Fitting a nanobody to the strands and loops of a DUF427 protein

Exposed aromatic and aliphatic side chains are attractive things to bury, but at this site they lie among acidic residues and backbone groups that are content to bond with water. A binder has to cover the greasy parts without stranding the polar ones. The target is a bacterial DUF427 domain-containing protein, possibly just one domain of it, and the binder is a nanobody of 121 residues.

The target sequence is: MEKPVPRSTPRTPESVWDYPRPPVMREDDRDVRVECAGQVVAETRRALRVLETSHPPVFYIPPRDVRTELLFPAVAGRTWCEWKGSARYWDVIVGHDVRPRAAWSYPRPEPGYAPLAGFFAFYPSRMDRCTVDGEEVTAQEGDFYGGWITAEVRGPFKGAPGTQLW

The starting nanobody is: QVQLVETGGGSVQAGDSLTLSCAASERISSFLYMGWYRQVPGKEREPVAALLISGPYTNYADSVEGRFTISRDNAKNTMYLRMSSLKPEDTAVYYCAAKRPGLSVWDLDYWGQGTQVTVSS

Co-folded model of the target and the binder:
């Protein structure tokens, strides 16, 4: 089945302001799919959905469900998350189409986030299409956090100008 | 077992240039990507430059961008790092490494033995 029949029953609405800090991880069995330049870069039903106050969720995809031959290490820069540790960034390359720093991962996450080790998260703003059970994702504003906004996820969201302290 | 052998290291003055070579014992066209890494004693090995084998894409660490150029010669099974405008902080052991296609993106499959570059002020 190349395209899931929409599971159109909306999930229960979630306010990002009810999400915890520090972040929590939840297993998610929905079809999470990432597309770039006519290719499926990743698709899984075994994502880890990370929830943090003020942010739309981020989906972390197991490496076996990612076309890792399309990932090229971004040599410049690592970032530090006080909860998860040091992030490593990846360019996504499909033929001649280069999406710099379009994915990240935590190769050695802090112990509380050990299940994320080696999983990949993608910036929806740098991919052509990201979906959750066929629903197209809207990218979190601000480009640093990479949250996935779907209809059940309610803001306001961190990322816009003036939200730096949220 | 693939062997990678670095050559071209040495001692130079700040502002000088050096070119490192990494010769592979098999065709480099079989790799996904290759790269240069460096290590200062007591610190972790850090990436310097990476080169996608299937295309012309390269990227560089911020500290070397504009000064270092990674390249390759498929016919000679050799990757190069041209280092110009060298600074004392570029002093390190330089390693070449290569990755085959596979599930683990974290572990480079093959490493050279390293070549010392020393830059005096």
């Amino acid at each position: 089945m190349e395209k899931p029949v929409p599971r159109s029953t909306p999930r229960t609405p979630e306010s990002v302001w009810d999400y915890p800090r520090p972040p929590v991880m939840r297993e998610d069995d929905r079809d999470v799919r990432v597309e770039c330049a006519g290719q499926v870069v990743a698709e899984t039903r075994r994502a880890l959905r990370v929830l943090e106050t003020s942010h739309p969720p981020v989906f972390y995809i197991p490496p076996r469900d990612v076309r890792t031959e399309l990932l090229f290490p971004a040599v410049a820069g690592r970032t530090w998350c006080e909860w998860k540790g040091s992030a490593r960034y990846w360019d996504v390359i499909v033929g001649h189409d280069v999406r710099p720093r379009a994915a990240w991962s935590y190769p050695r996450p802090e112990p509380g986030y050990a299940p994320l080790a080696g999983f990949f998260a993608f910036y929806p703003s740098r991919m052509d299409r990201c979906t959750v059970d066929g629903e197209e994702v809207t990218a979190q504003e601000g480009d640093f956090y990479g949250g996935w906004i779907t209809a059940e996820v309610r803001g306001p969201f961190k990322g816009a100008p003036g939200t730096q302290l949220w | 077992q693939v062997q990678l052998v670095e050559t071209g290291g040495g001692s130079v003055q700040a502002g000088d240039s050096l070119t490192l070579s990494c010769a592979a014992s098999e065709r480099i066209s079989s790799f996904l990507y290759m790269g240069w890494y460096r290590q200062v004693p007591g610190k972790e090995r850090e990436p310097v430059a990476a080169l996608l084998i299937s295309g012309p894409y390269t990227n560089y660490a911020d500290s070397v961008e504009g000064r270092f150029t990674i390249s390759r010669d498929n016919a000679k099974n050799t990757m190069y790092l041209r280092m110009s405008s060298l600074k004392p902080e570029d002093t390190a052991v330089y390693y070449c490494a290569a990755k085959r296609p596979g599930l683990s993106v974290w572990d480079l499959d093959y490493w050279g033995q390293g070549t010392q570059v020393t830059v005096s002020s």

Numbering runs sequentially along each chain and follows no antibody scheme. Every structure and effect on binding here comes from a prediction model, so each is presumably a fair guess, but none is a measurement.

The starting model has two main areas of contact. In one, the nanobody's Y33 from CDR1 and A50, L52, Y57 and N59 from CDR2 gather around the target's strand residue F72, with framework P47 against target V75 nearby. In the other, V105 and W106 of CDR3 cover the target's W90 and F120. All substitutions are in the nanobody, and each mutant is compared with the parent sequence, meaning the best design up to that point.

The first mutant combines Y to D at position 57 with G to S at position 102, and computed binding goes down sharply. In the parent, Y57 lies across the target's F72, I93 and V98 and hydrogen bonds to its D91, while the backbone of G102 in CDR3 bonds to target T68. The mutant has no reliable docked position. An aspartate near D91 would plausibly be repelled, but the serine could also contribute.

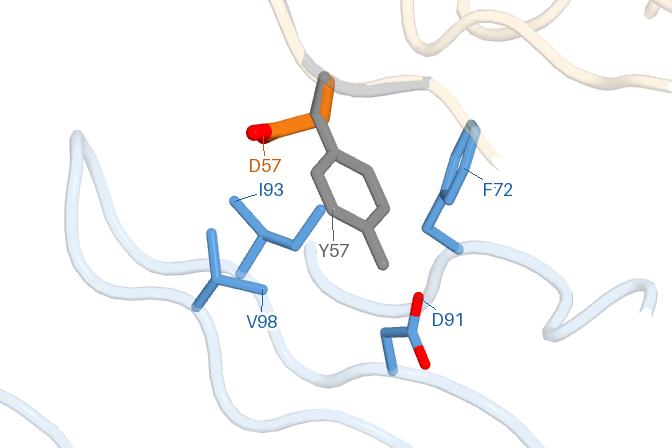
Y to D at position 57, overlaid on the parent's pose near target F72, D91, I93 and V98, with the old side chain gray, the new one orange and target residues blue. The close-ups each come from a single predicted structure, whose polar contacts are dashed; the text goes by what most predictions agree on, which may be fewer bonds.

Changing V to I at position 105 alone is predicted to weaken binding. The isoleucine touches the same target residues as the valine, T68, W90 and F120, but the backbone hydrogen bond from nanobody G102 to T68 disappears. The extra carbon may nudge the loop without reaching anything new.

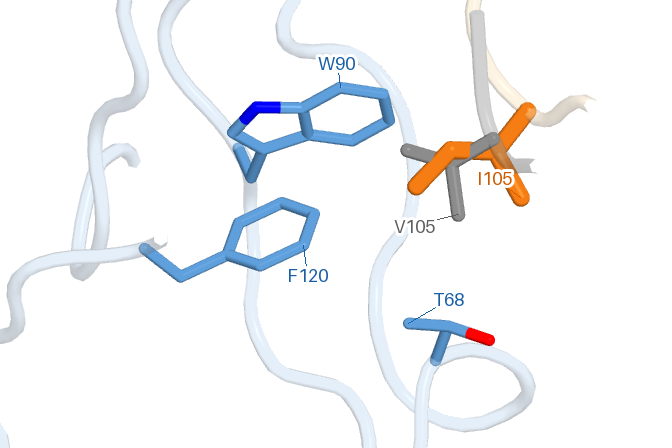
V to I at position 105, with target T68, W90 and F120.

With Y to V at position 33, the modelled interface deteriorates badly. The tyrosine rests against the target's F72 and P73, and with valine the model cannot settle on a complex. A flat ring suits both a phenyl group and a proline, and a short branched side chain probably cannot span them.

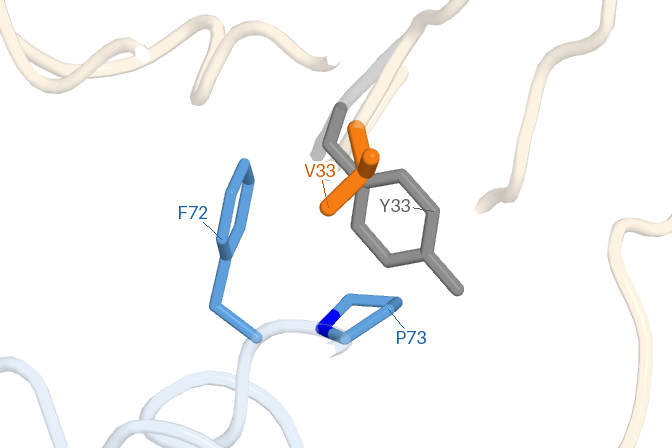
Y to V at position 33, beside target F72 and P73.

Substituting L to Y at position 51 is expected to hurt a great deal. This CDR2 leucine only grazes target F72, so its contacts do not explain why the mutant loses a dependable pose. Perhaps the larger ring disturbs the nanobody's own packing, and with it the neighbouring residues that meet the target.

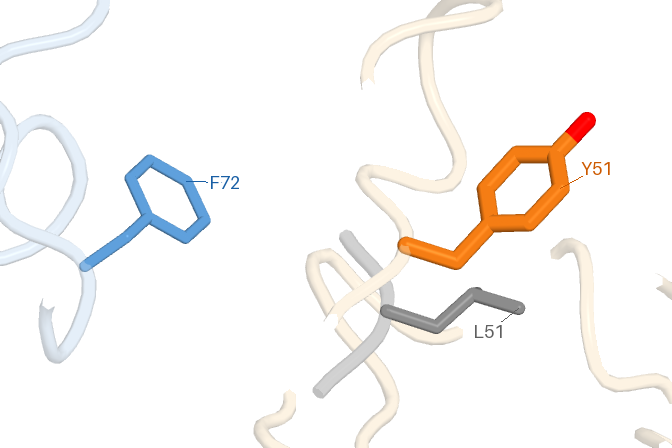
L to Y at position 51, near target F72.

For Y to M at position 33, predicted affinity is far lower. Methionine is hydrophobic and longer than valine, yet it too yields no trustworthy complex in place of the tyrosine's contacts with target F72 and P73. That suggests the shape and rigidity of a ring matter here, beyond simple greasiness.

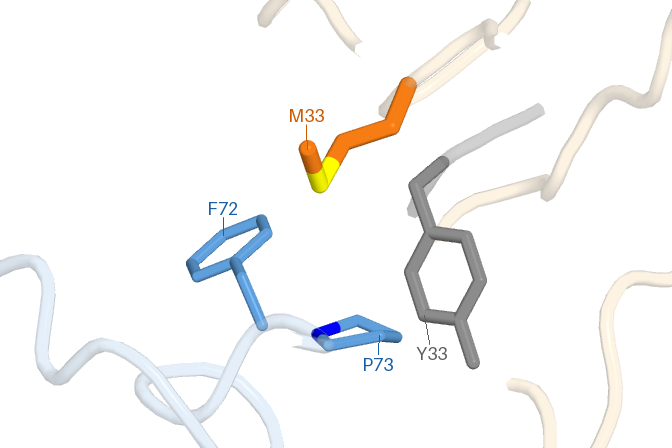
Y to M at position 33, with target F72 and P73.

The substitution G to I at position 102 is predicted to weaken binding severely. The glycine meets target T68 through its backbone, and the isoleucine mutant cannot be placed with any certainty. A branched side chain may crowd the target's short helix, or forbid a loop conformation that glycine allows.

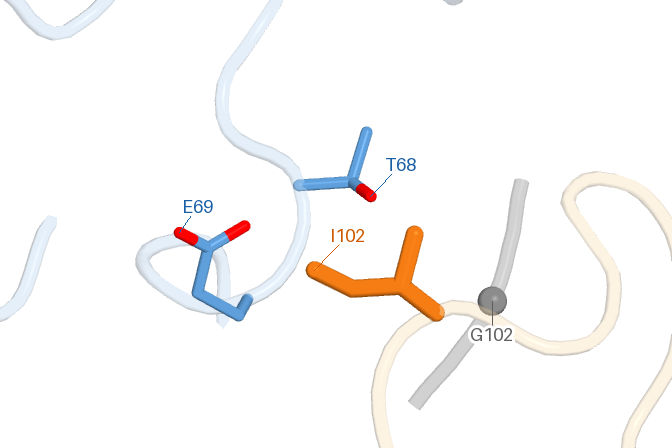
G to I at position 102, superimposed on the parent's pose by target T68 and E69.

Next come L to F at position 52, Y to V at 57, N to H at 59 and L to H at 103, and together they send computed binding steeply down. In the parent, L52 and Y57 cover the target's F72 and I93, N59 hydrogen bonds to its D91 and the backbone of P73, and L103 brushes its R64 and T68. No credible complex remains. Losing the asparagine's polar pairing is one possible cause, but no single substitution can be blamed.

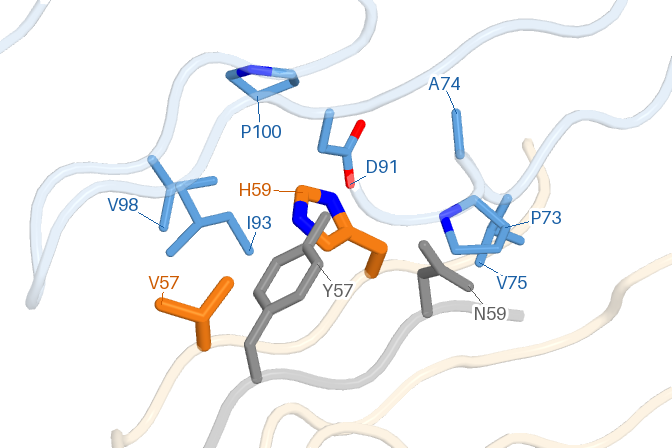
N to H at position 59 and Y to V at 57, among target P73, A74, V75, D91, I93, V98 and P100.

Pairing A to I at position 50 with Y to D at position 57 makes the modelled interface much worse. The small alanine sits directly against target F72, where isoleucine may not fit, and the aspartate again puts a negative charge near target D91. Either could explain why the model no longer docks the nanobody convincingly.

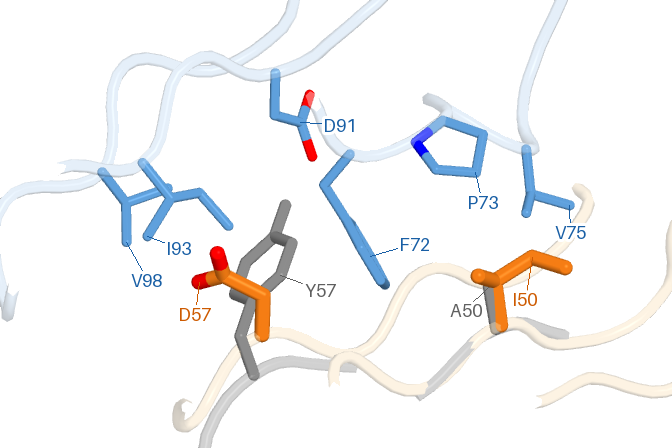
Y to D at position 57 and A to I at 50, mapped onto the parent's pose with target F72, P73, V75, D91, I93 and V98.

With L to I at position 51 and W to F at position 106, predicted affinity is higher. Isoleucine skims target F72 as leucine does, and phenylalanine keeps the tryptophan's partners on the target: W90, S105, P107, G118 and F120. Elsewhere, nanobody N59 gains a hydrogen bond to the backbone of target V75. The smaller ring may seat more comfortably, though this mutant cannot divide the credit. Both substitutions enter the parent sequence.

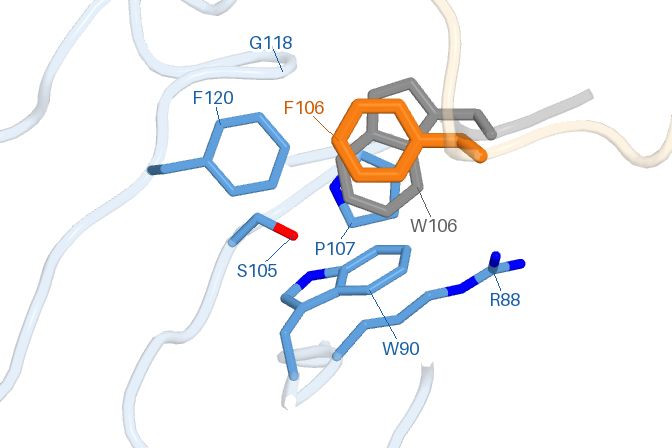
W to F at position 106, surrounded by target R88, W90, S105, P107, G118 and F120.

A mutant carrying I to M at position 51, G to Y at 102, L to M at 103 and V to D at 105 is expected to bind far more weakly. The parent's I51 and L103 make only glancing contact, but V105 lies against the target's W90 and F120, a poor place to bury a carboxylate. Tyrosine also adds bulk where G102 meets target T68. Both are reasonable suspects for the lack of a well-defined pose, and neither is isolated.

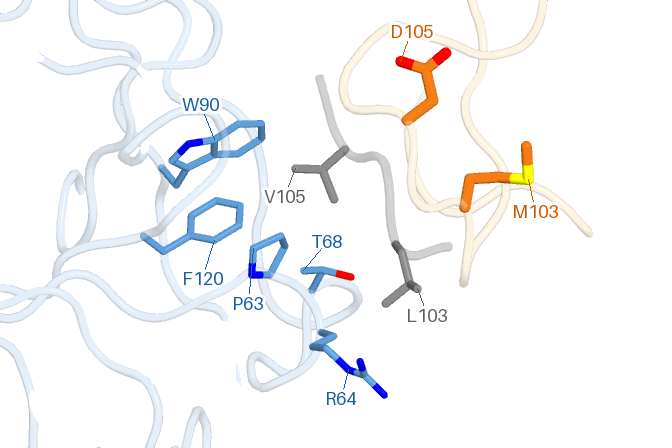
V to D at position 105 and L to M at 103, overlaid on the parent's pose near target P63, R64, T68, W90 and F120.

When L to H at position 32, Y to V at 57, L to S at 103 and V to I at 105 are made together, the modelled interface improves. H32 in CDR1 keeps the leucine's contact with target E69 and adds a hydrogen bond to the backbone of target L71, which a leucine side chain cannot make. V57 still touches the target's F72 and I93 but gives up D91 and V98. S103 has no persistent contact, and I105 keeps the valine's partners. The nanobody's E44 gains a salt bridge to target R108 and its N59 reaches target A74, while the hydrogen bonds from N59 to V75 and from G102 to T68 are lost.

All four substitutions are carried forward, although none can claim the gain alone. Evidently the tyrosine at 57 is dispensable in this setting. Isoleucine at 105, unfavorable by itself earlier, is either suited to its new company or outweighed by it.

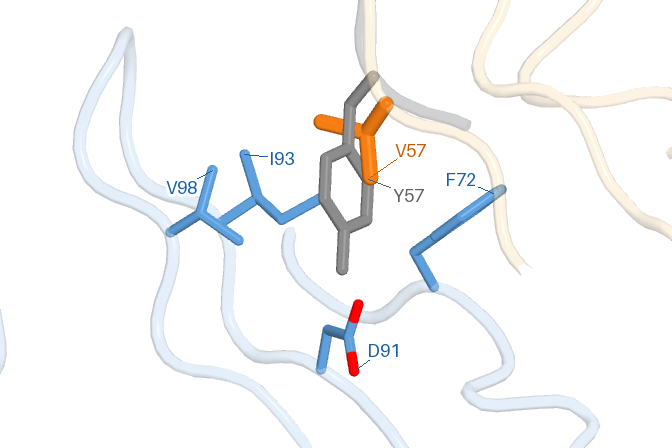
Y to V at position 57, with target F72, D91, I93 and V98.

Computed binding falls a long way with I to G at position 105. The isoleucine covers the target's T68, W90 and F120, and without it the model finds no firm arrangement. Glycine presumably leaves that surface uncovered and loosens the loop as well.

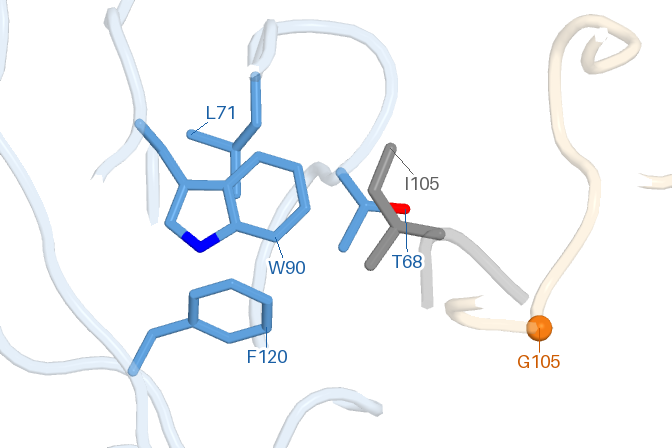
I to G at position 105, placed on the parent's pose beside target T68, L71, W90 and F120.

Making Y to N at position 33 along with N to I at position 59 is expected to hurt considerably. The first removes the ring against target F72 and P73, and the second removes the amide that bonds to target D91 and the P73 backbone. The docking becomes uncertain. Earlier results at 33 suggest the lost ring could be enough, so the cost of changing N59 stays unresolved.

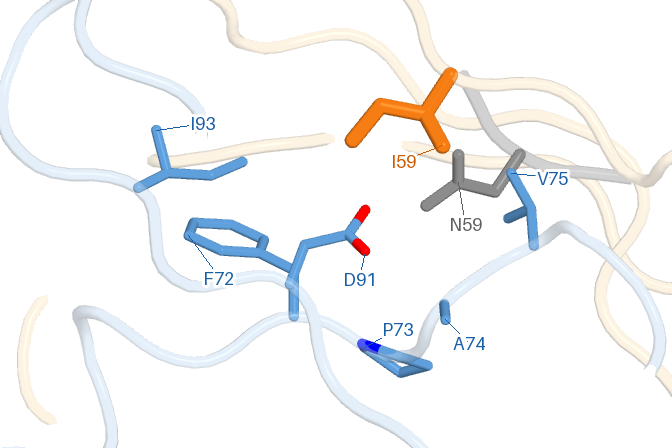
N to I at position 59, with target F72, P73, A74, V75, D91 and I93.

Reverting I to L at position 51 and F to W at position 106 leaves predicted affinity much lower. I51 is at the fringe of target F72, whereas F106 is lodged among the target's W90, P107 and F120. Both restored residues are compatible with a docked complex in the starting design, yet here they give no convincing one.

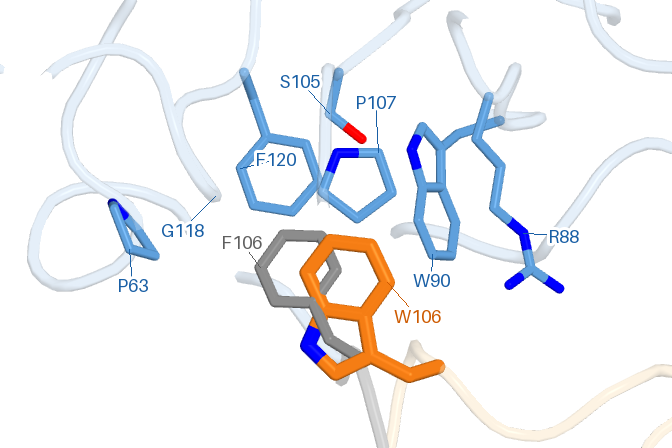
F to W at position 106, amid target P63, R88, W90, S105, P107, G118 and F120.

On its own, F to W at position 106 also makes the modelled interface deteriorate drastically. The phenylalanine's contacts around target W90 and F120 give way to an indeterminate pose, so this substitution suffices for such a loss without any change at 51. Since tryptophan is accommodated at the start, the preference seems to depend on context. Perhaps the neighbouring I105 now leaves less room for an indole.

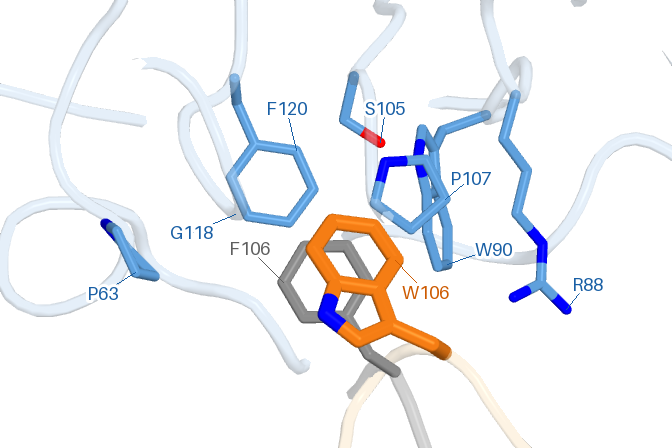
The single substitution F to W at position 106, with target P63, R88, W90, S105, P107, G118 and F120.

The combination of A to G at position 50 and F to L at position 106 is predicted to weaken binding greatly. It takes a methyl group away from target F72 and an aromatic face away from target W90 and F120, and no reliable complex emerges. Both areas of contact probably end up underfilled, in proportions this mutant cannot reveal.

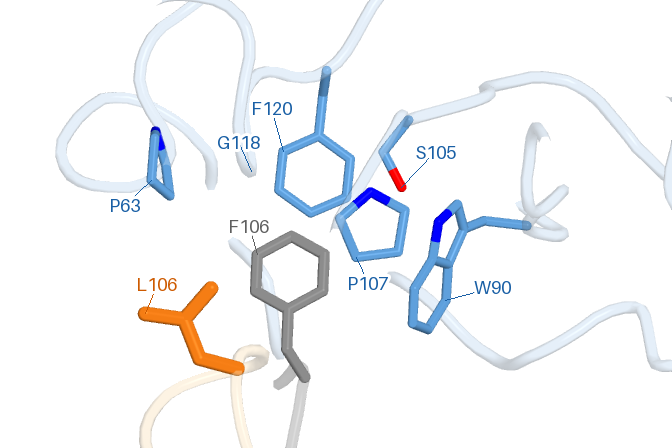
F to L at position 106, superimposed on the parent's pose with target P63, W90, S105, P107, G118 and F120.

With Y to F at position 33, computed binding goes up. Phenylalanine meets the target's F72 and P73 just as tyrosine does, so the contacts alone do not explain the gain. The hydroxyl has no hydrogen bond to the target, and removing it may spare the cost of burying a polar group while keeping the ring that valine, methionine and asparagine lack. The substitution is kept.

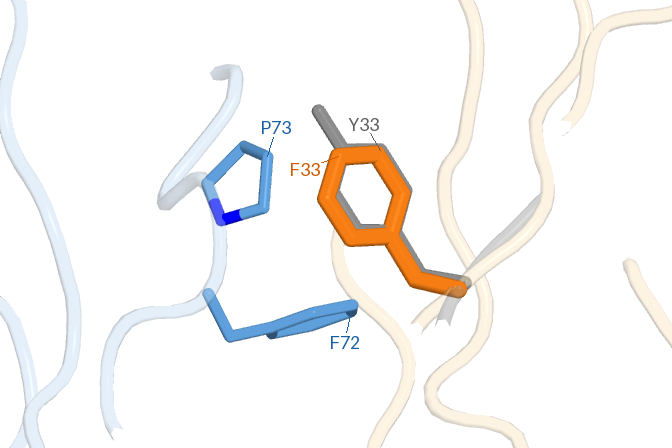
Y to F at position 33, against target F72 and P73.

That mutant is the best design of the run, with a confidently modelled interface and predicted binding far stronger than at the start. It carries H32, F33, I51, V57, S103, I105 and F106. In its model, H32 bonds to the backbone of both target E69 and L71, and I105 also reaches L71.

Its sequence is: QVQLVETGGGSVQAGDSLTLSCAASERISSFHFMGWYRQVPGKEREPVAAILISGPVTNYADSVEGRFTISRDNAKNTMYLRMSSLKPEDTAVYYCAAKRPGSSIFDLDYWGQGTQVTVSS

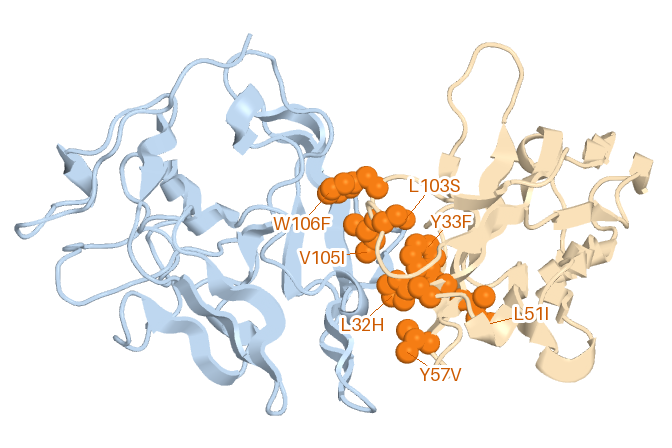
The whole final complex, with the target pale blue, the nanobody pale orange and the side chains that differ from the start as orange spheres.

What the predictions favor against this target is close hydrophobic cover of two patches, with polar partners along their edges. The target's F72 and P73 call for an aromatic ring at nanobody position 33, preferably phenylalanine. The best design completes that patch with a small A50 and aliphatic L52 and V57. The target's W90 and F120 are best served by a branched aliphatic residue at 105 and phenylalanine at 106. At the edges, H32 and N59 satisfy the target's backbone and D91, though neither is tested alone.

The predictions argue against non-aromatic residues at 33, tyrosine at 51, bulk in place of G102, glycine at 105, and tryptophan at 106 once its surroundings have changed. Aspartate at 57 or 105 also looks unwise, although it appears only alongside other substitutions. At positions 105 and 106 especially, a side chain is best judged together with the rest of the sequence.